Biochemist: What is the target, and where does the binder sit?

Structural biologist: It is a bacterial plasmid maintenance system killer protein. The binder, a nanobody, covers a partly acidic helical surface, nearby loops and the N-terminus.

Biochemist: The target sequence is MIKNFKDKETERLFKTGISKKLPSHIIKTAIRKLDMLDAAYEIKDLEIPPGNRLERLKGNLKEYYSIRINDQYRIIFKFEQGNAYDVQIIDYHK

The starting nanobody is QVQLVESGGGLVQAGGSLRLSCTASGRDFDDYDFAWFRQAPGKERDRVSAIRSDGDRTWYHDSVKGRFTISRDNAKNTVYLQMNSLKPEDTAVYYCAARRRKSGYLGRSFTYWGQGTQVTVSS

Folding the sequences together gives this model.
């Protein structure tokens, strides 16, 4: 389950369903993906659906995983013992 | 709208066993996910085991894996935690918690809690 967030906007979205700073077109998908993260028991649960594109990040974020919202936005997080930490929606321009 | 009542806590020697029960009153027991949490003095409340509403998927914290077994009996509206090979480190108040998988679309946190039952493991 989600234990904490890296930023206030991601936290507000998860707790209230409202964000004024995130693009309106990603809100429904972002909420659905956060719910999947909160419900996960193990990291492998997030391999399904395949559209999550679960991956381990590299570099200074090598302790983080990501799941895809769309081509531009991802949710990044640490995952340990059935809990998610430092949860953040990021602009992953690639 | 579910009420949870835990039972089966007590004092036990290290290496001993206890079985906790959580009886749910209310409707739609089959639609709830359940978990056991524990809280030792001065510590945060931590999830030690969970069981999904679909009946077969379980989860265990590594500190209890192989020693604790969660189960549910839908006919009795009851969730169990079988605790074997108990250690002094298992001493805590144990809470049963529930969340409805089909209710609430925001923050699917556990919203229903029992009063807790004390488990004390003496060395």
């Amino acid at each position: 389950m989600i234990k904490n967030f890296k930023d206030k906007e991601t936290e507000r979205l998860f707790k209230t369903g409202i964000s004024k700073k995130l693009p309106s077109h990603i809100i429904k998908t972002a909420i659905r993906k956060l719910d999947m993260l909160d419900a996960a028991y193990e990291i492998k649960d997030l391999e399904i659906p395949p559209g999550n594109r679960l991956e381990r990040l590299k570099g200074n974020l090598k302790e983080y995983y990501s799941i895809r919202i769309n081509d531009q936005y991802r949710i990044i997080f640490k995952f340990e013992q059935g809990n998610a930490y430092d949860v953040q929606i990021i602009d992953y321009h690639k | 709208q579910v009420q949870l009542v835990e039972s089966g806590g007590g004092l036990v020697q290290a290496g001993g066993s206890l079985r906790l029960s959580c009886t749910a009153s209310g409707r739609d027991f089959d639609d709830y996910d359940f978990a056991w949490f524990r809280q030792a003095p001065g510590k945060e409340r931590d999830r030690v085991s969970a069981i999904r509403s679909d009946g077969d998927r379980t989860w265990y914290h590594d500190s209890v894996k192989g020693r604790f077994t969660i189960s549910r009996d839908n006919a009795k509206n009851t969730v169990y935690l079988q605790m074997n090979s108990l250690k002094p480190e298992d001493t805590a108040v144990y809470y049963c918690a529930a969340r409805r998988r089909k209710s609430g679309y925001l923050g699917r946190s556990f919203t229903y809690w029992g009063q807790g039952t004390q488990v004390t493991v003496s060395s």

Numbering is sequential along each chain, with no antibody scheme. What holds them together?

Structural biologist: The nanobody's CDR2 loop surrounds target Tyr41, CDR3 reaches target Asp38, and the framework meets target Met1, Gln81 and Gly82. All structures are computed rather than measured, and each substitution's effect is inferred from how a prediction model rates the interface.

Biochemist: Every substitution is in the nanobody. What about arginine 101 to leucine with serine 109 to glycine, in CDR3?

Structural biologist: The calculation favors this candidate, making it the running best. The contacts don't say why: position 101 has no steady partner either way, and 109 still only grazes target Asp38.

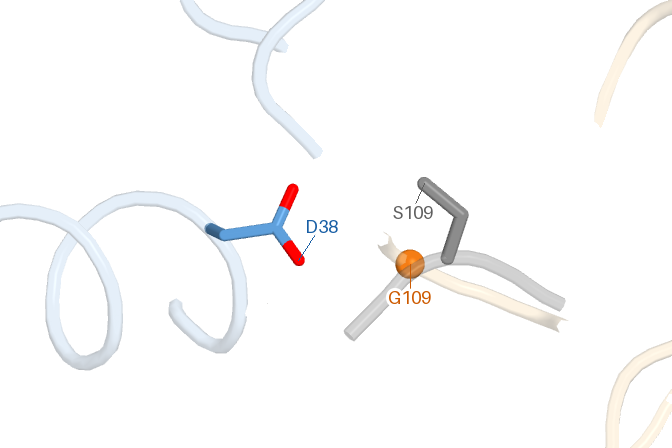
Serine 109 to glycine near target Asp38, with old side chains gray, new ones orange and target residues blue. Throughout, dashed lines are the polar contacts of just the one model drawn; the text goes by what most predictions agree on, which may be fewer bonds.

Biochemist: And arginine 57 to lysine in CDR2, with lysine 102 to tyrosine in CDR3?

Structural biologist: The score is about level, so neither is kept. Lys57 preserves the positive charge and contacts with target Tyr41 and Asp45, adding a salt bridge to target Glu42 without evident gain. Position 102 stays unengaged.

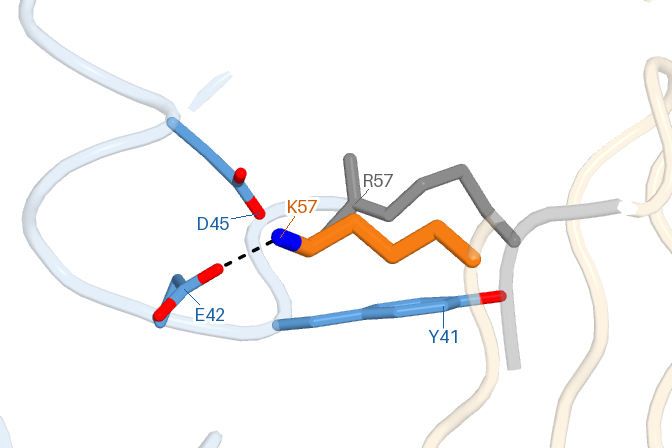
Arginine 57 to lysine beside target Tyr41, Glu42 and Asp45.

Biochemist: Suppose arginine 57 to lysine comes with leucine 106 to proline.

Structural biologist: Predicted binding is again essentially unchanged, and the running best stands. Lys57 behaves as before, while CDR3 position 106 trades target Thr16 for Met36 and Ala39, apparently an even exchange.

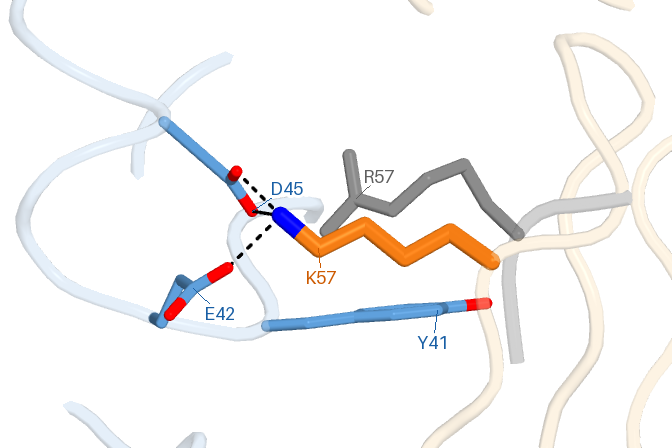
Arginine 57 to lysine with target Tyr41, Glu42 and Asp45.

Biochemist: What about arginine 52 to lysine in CDR2, with glycine 107 to tyrosine in CDR3?

Structural biologist: This candidate is expected to be a weaker binder. Lys52 still rests against target Tyr41, and Tyr107 brushes target Asp35 but loses glycine's faint contact with Phe14. Such small differences leave the cause unclear.

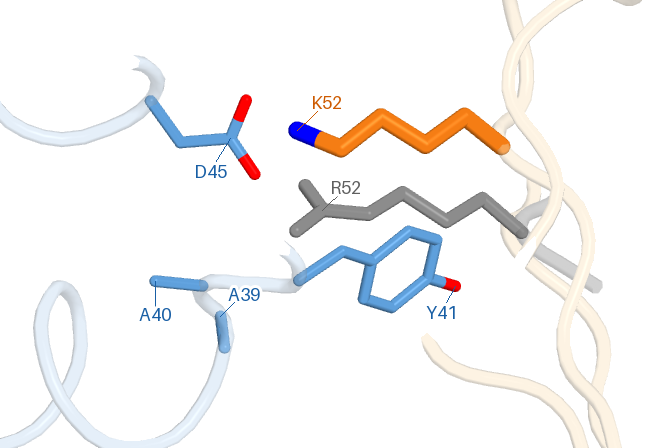
Arginine 52 to lysine near target Ala39, Ala40, Tyr41 and Asp45.

Biochemist: How about arginine 52 to phenylalanine and tryptophan 59 to tyrosine, both in CDR2?

Structural biologist: They are strongly disfavored by the calculation, which cannot place the nanobody reliably. Both original residues lie against target Tyr41, and Trp59 also spans target Gln81 and Gly82, which a smaller ring may cover poorly.

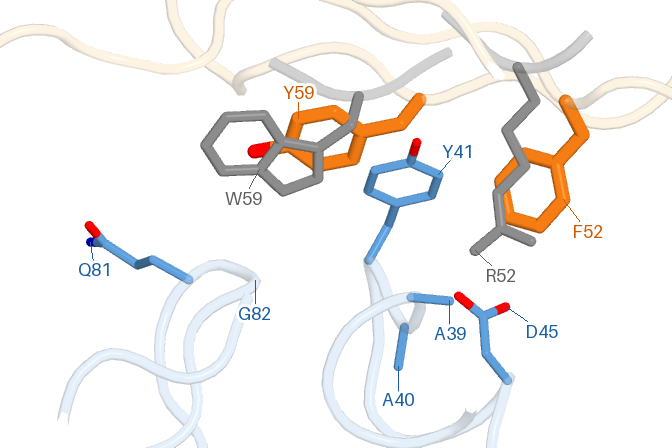
Arginine 52 to phenylalanine and tryptophan 59 to tyrosine near target Tyr41, Gln81 and Gly82.

Biochemist: Take isoleucine 51 to methionine, arginine 52 to methionine, threonine 58 to serine and leucine 106 to valine.

Structural biologist: That candidate is inferior by the score. Met52 stays against target Tyr41, but positions 51 and 58 lose their light touch on it, and Val106 leaves target Thr16 to graze Asp35. Nanobody Arg99 also loses its salt bridge to target Asp38, perhaps outweighing new hydrogen bonds elsewhere.

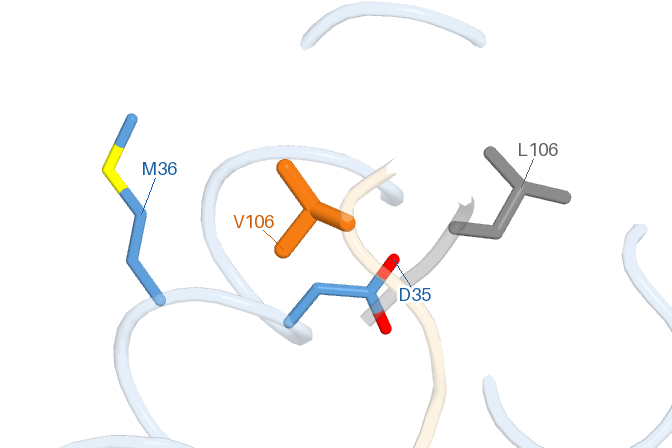
Leucine 106 to valine near target Asp35 and Met36, with the old binder overlaid on the new pose.

Biochemist: And tyrosine 105 to phenylalanine with glycine 109 to valine, in CDR3?

Structural biologist: The pair is predicted to destabilize the complex severely, leaving no dependable arrangement. The originals only skim target Asp35 and Asp38, respectively. Losing a hydroxyl or crowding the loop with a branched side chain could be responsible.

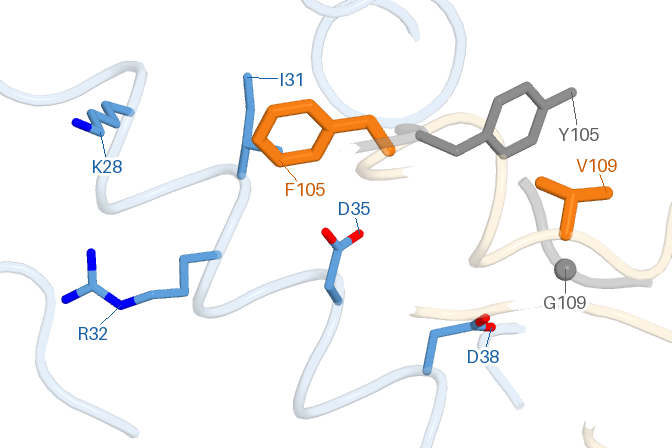
Tyrosine 105 to phenylalanine and glycine 109 to valine, overlaid on the earlier pose near target Asp35 and Asp38.

Biochemist: What follows from arginine 52 to proline with arginine 99 to glutamine?

Structural biologist: A far weaker binder is expected, with its placement uncertain. Neutral glutamine cannot reproduce Arg99's salt bridge from CDR3 to target Asp38, and proline may distort CDR2 beside target Tyr41.

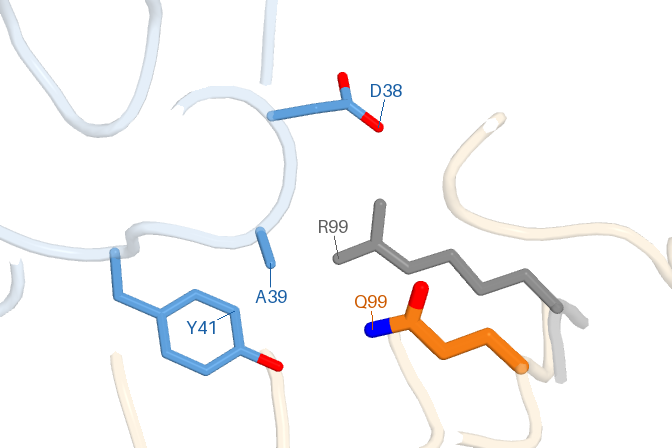
Arginine 99 to glutamine near target Asp38, Ala39 and Tyr41.

Biochemist: Consider lysine 102 to tyrosine with leucine 106 to glycine.

Structural biologist: This candidate is predicted to bind more tightly and becomes the running best. Position 106 gives up target Thr16, both new residues lightly touch target Asp35, and nanobody Leu101 now rests on target Ala39. CDR3 may settle better against the helix, though neither substitution is isolated.

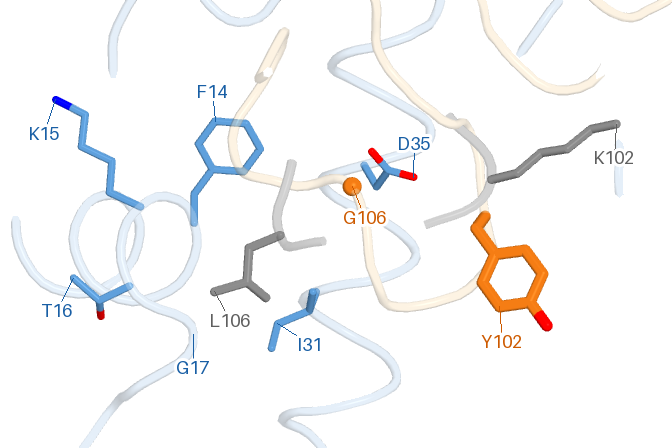
Lysine 102 to tyrosine and leucine 106 to glycine near target Phe14, Thr16 and Asp35.

Biochemist: What about isoleucine 51 to leucine, arginine 52 to tyrosine, leucine 101 to lysine and arginine 108 to lysine?

Structural biologist: They are far inferior by the score, and no trustworthy pose emerges. In the running best, positions 51 and 52 engage target Tyr41, Leu101 covers target Ala39, and Arg108 hydrogen-bonds to target Thr16's backbone. Any of these could be disrupted.

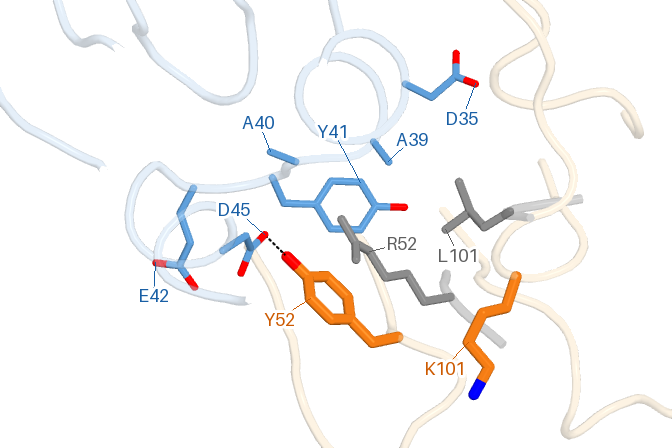
Arginine 52 to tyrosine and leucine 101 to lysine near target Asp35, Ala39 and Tyr41.

Biochemist: And alanine 50 to glycine, arginine 57 to glycine, glycine 106 to leucine and glycine 107 to leucine?

Structural biologist: The calculation heavily disfavors this candidate and settles on no clear pose. The glycines remove side chains that contact target Tyr41, along with Arg57's salt bridges. The leucines add bulk where Gly107's backbone hydrogen-bonds to target Asp35, possibly crowding it.

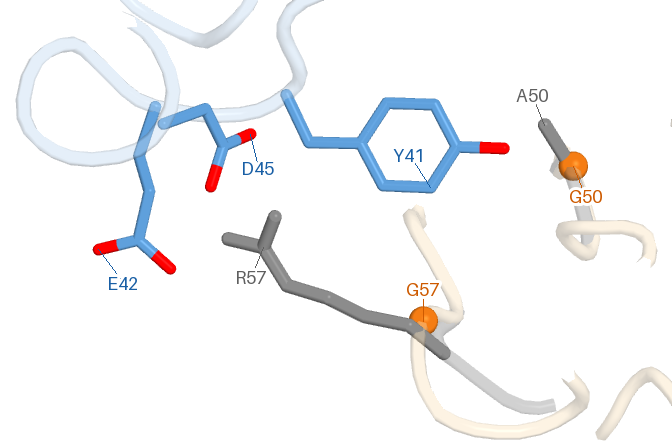
Alanine 50 to glycine and arginine 57 to glycine, overlaid on the earlier pose near target Tyr41, Glu42 and Asp45.

Biochemist: How does arginine 57 to aspartate fare with serine 103 to glycine?

Structural biologist: Much weaker binding is predicted, without a credible docking. Ser103, in CDR3, has no steady partner, whereas Arg57 pairs with target Glu42 and Asp45. Repulsion between carboxylates is the likelier explanation.

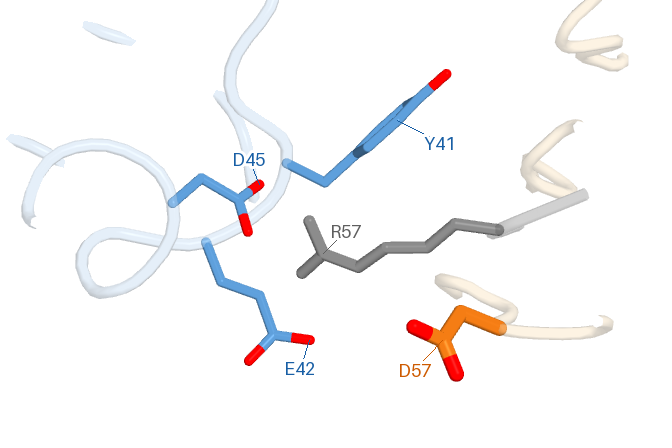
Arginine 57 to aspartate beside target Tyr41, Glu42 and Asp45.

Biochemist: What about aspartate 33 to glutamate in CDR1, with phenylalanine 110 to tyrosine in CDR3?

Structural biologist: These are predicted to stabilize the complex and join the running best. Asp33 has no steady contact, but glutamate, one carbon longer, reaches target Tyr41 to pack and hydrogen-bond. Tyr110 firms up a marginal contact with target Met1, and nanobody Trp59, His61 and Asp62 gain contacts with target Gln81. Either substitution may contribute.

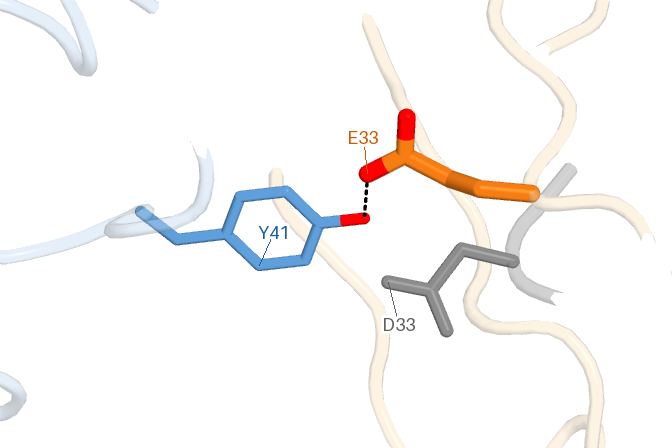
Aspartate 33 to glutamate beside target Tyr41.

Biochemist: Now take arginine 52 to tyrosine with leucine 101 to glycine.

Structural biologist: By the score, this candidate is greatly inferior. Tyr52 still meets target Tyr41 but lacks arginine's hydrogen bond to target Ala39's backbone, and Gly101 leaves that alanine. Nanobody Arg99 shifts onto it and abandons target Asp38, suggesting these contacts depend on one another.

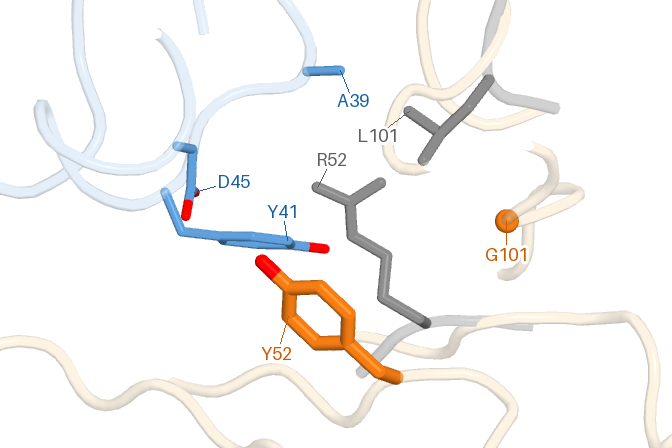
Arginine 52 to tyrosine and leucine 101 to glycine near target Ala39, Tyr41 and Asp45.

Biochemist: And aspartate 31 to glutamate, phenylalanine 34 to valine, arginine 57 to lysine and serine 103 to glycine?

Structural biologist: A stronger binder is expected, so these enter the running best. Gly103 gains a backbone hydrogen bond to target Asp35, perhaps through added flexibility, and nanobody Arg52 gains a hydrogen bond to target Tyr41. Lys57 retains arginine's contacts, while CDR1 positions 31 and 34 remain unengaged. The credit cannot be divided.

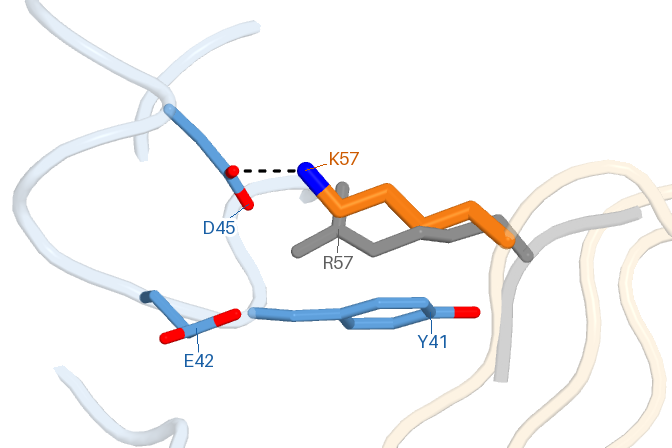
Arginine 57 to lysine near target Tyr41, Glu42 and Asp45.

Biochemist: What about glutamate 33 to arginine, leucine 101 to valine, glycine 103 to asparagine and tyrosine 105 to phenylalanine?

Structural biologist: The complex is predicted to be greatly destabilized, its geometry unresolved. Arginine reverses the charge of a hydrogen-bond partner of target Tyr41, valine may fall short of target Ala39, and the other substitutions may disturb the loop beside target Asp35.

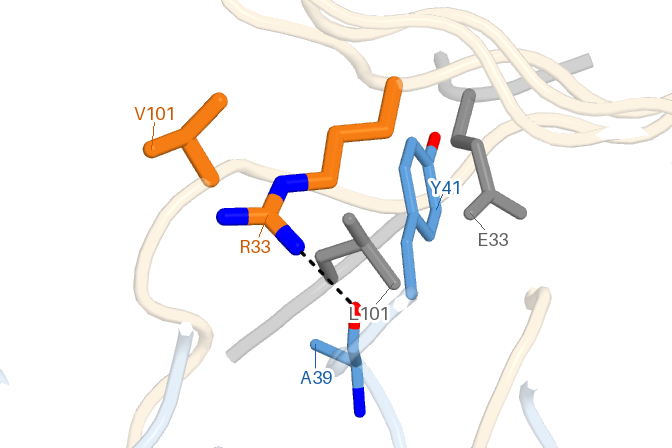
Glutamate 33 to arginine and leucine 101 to valine near target Ala39 and Tyr41.

Biochemist: And arginine 52 to lysine with glycine 106 to leucine?

Structural biologist: This candidate is predicted to bind more weakly. Lys52 keeps the hydrogen bond to target Ala39 but not to Tyr41, and Leu106 loses glycine's light contacts with target Phe14, Asp35 and Asp38. Nanobody Gly104 lets go of target Asp35, and Phe37 of target Met1. New contacts elsewhere apparently don't compensate.

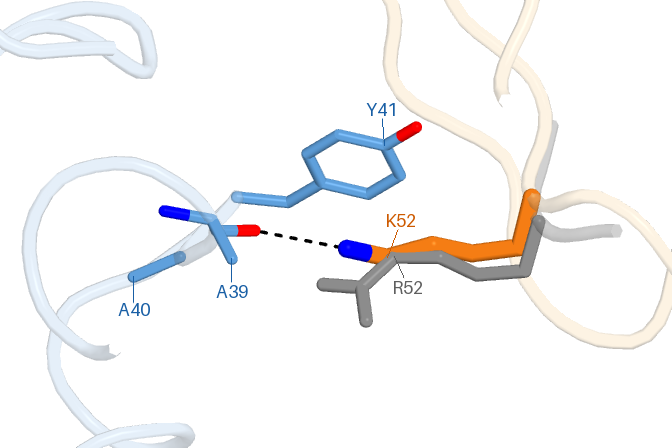
Arginine 52 to lysine near target Ala39, Ala40 and Tyr41.

Biochemist: How about isoleucine 51 to arginine, arginine 52 to proline, arginine 99 to glycine and glycine 104 to asparagine?

Structural biologist: They are sharply disfavored by the calculation, with no reliable placement. They remove the arginines holding target Asp38, Ala39 and Tyr41, add charge beside that tyrosine, and may upset Gly104's backbone bond to target Asp35.

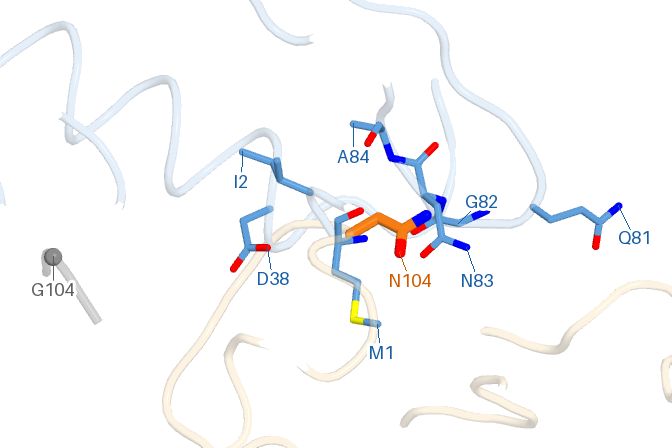
Glycine 104 to asparagine, overlaid on the earlier pose near target Met1, Asp38 and Asn83.

Biochemist: Which design is best overall?

Structural biologist: The running best, which has a confidently modelled interface and is predicted to bind far more tightly than the start. It carries forward Glu31, Glu33, Val34, Lys57, Leu101, Tyr102, Gly103, Gly106, Gly109 and Tyr110.

Its sequence is QVQLVESGGGLVQAGGSLRLSCTASGRDFDEYEVAWFRQAPGKERDRVSAIRSDGDKTWYHDSVKGRFTISRDNAKNTVYLQMNSLKPEDTAVYYCAARRLYGGYGGRGYTYWGQGTQVTVSS

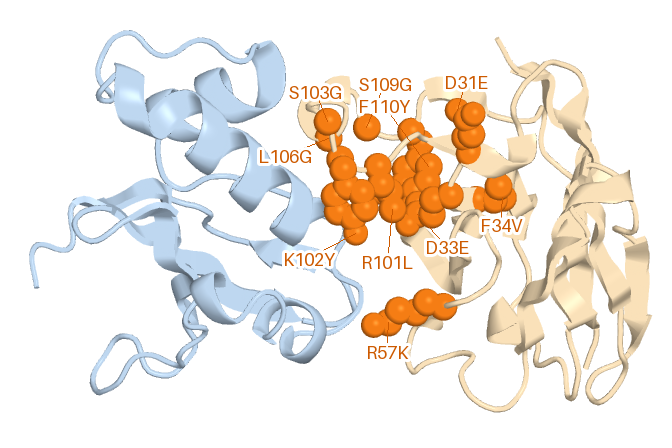
The final complex, with the target pale blue, the binder pale orange and side chains that differ from the start as orange spheres.

Biochemist: So what does this target want from a binder?

Structural biologist: The predictions favor enclosing target Tyr41 with small Ala50, broad Trp59, and the hydrogen-bonding side chains of Glu33 and Arg52. They favor positive charges facing the target's acids: Arg99 at Asp38, and lysine or arginine at nanobody position 57 by Asp45.

In CDR3, they favor Leu101 and Tyr102 against target Ala39, and a glycine-rich loop whose backbone reaches target Asp35 at positions 103 and 104. Nanobody Phe37, Arg47 and Tyr110 cover target Met1, while Trp59, His61 and Asp62 hold target Gln81.

Avoid replacing nanobody Arg52, since every candidate that does so is disfavored. The predictions also argue against losing the positive charge at 57 or 99, shrinking Leu101 or enlarging the CDR3 glycines. Substitutions always come in groups here, so each single-position preference remains an inference.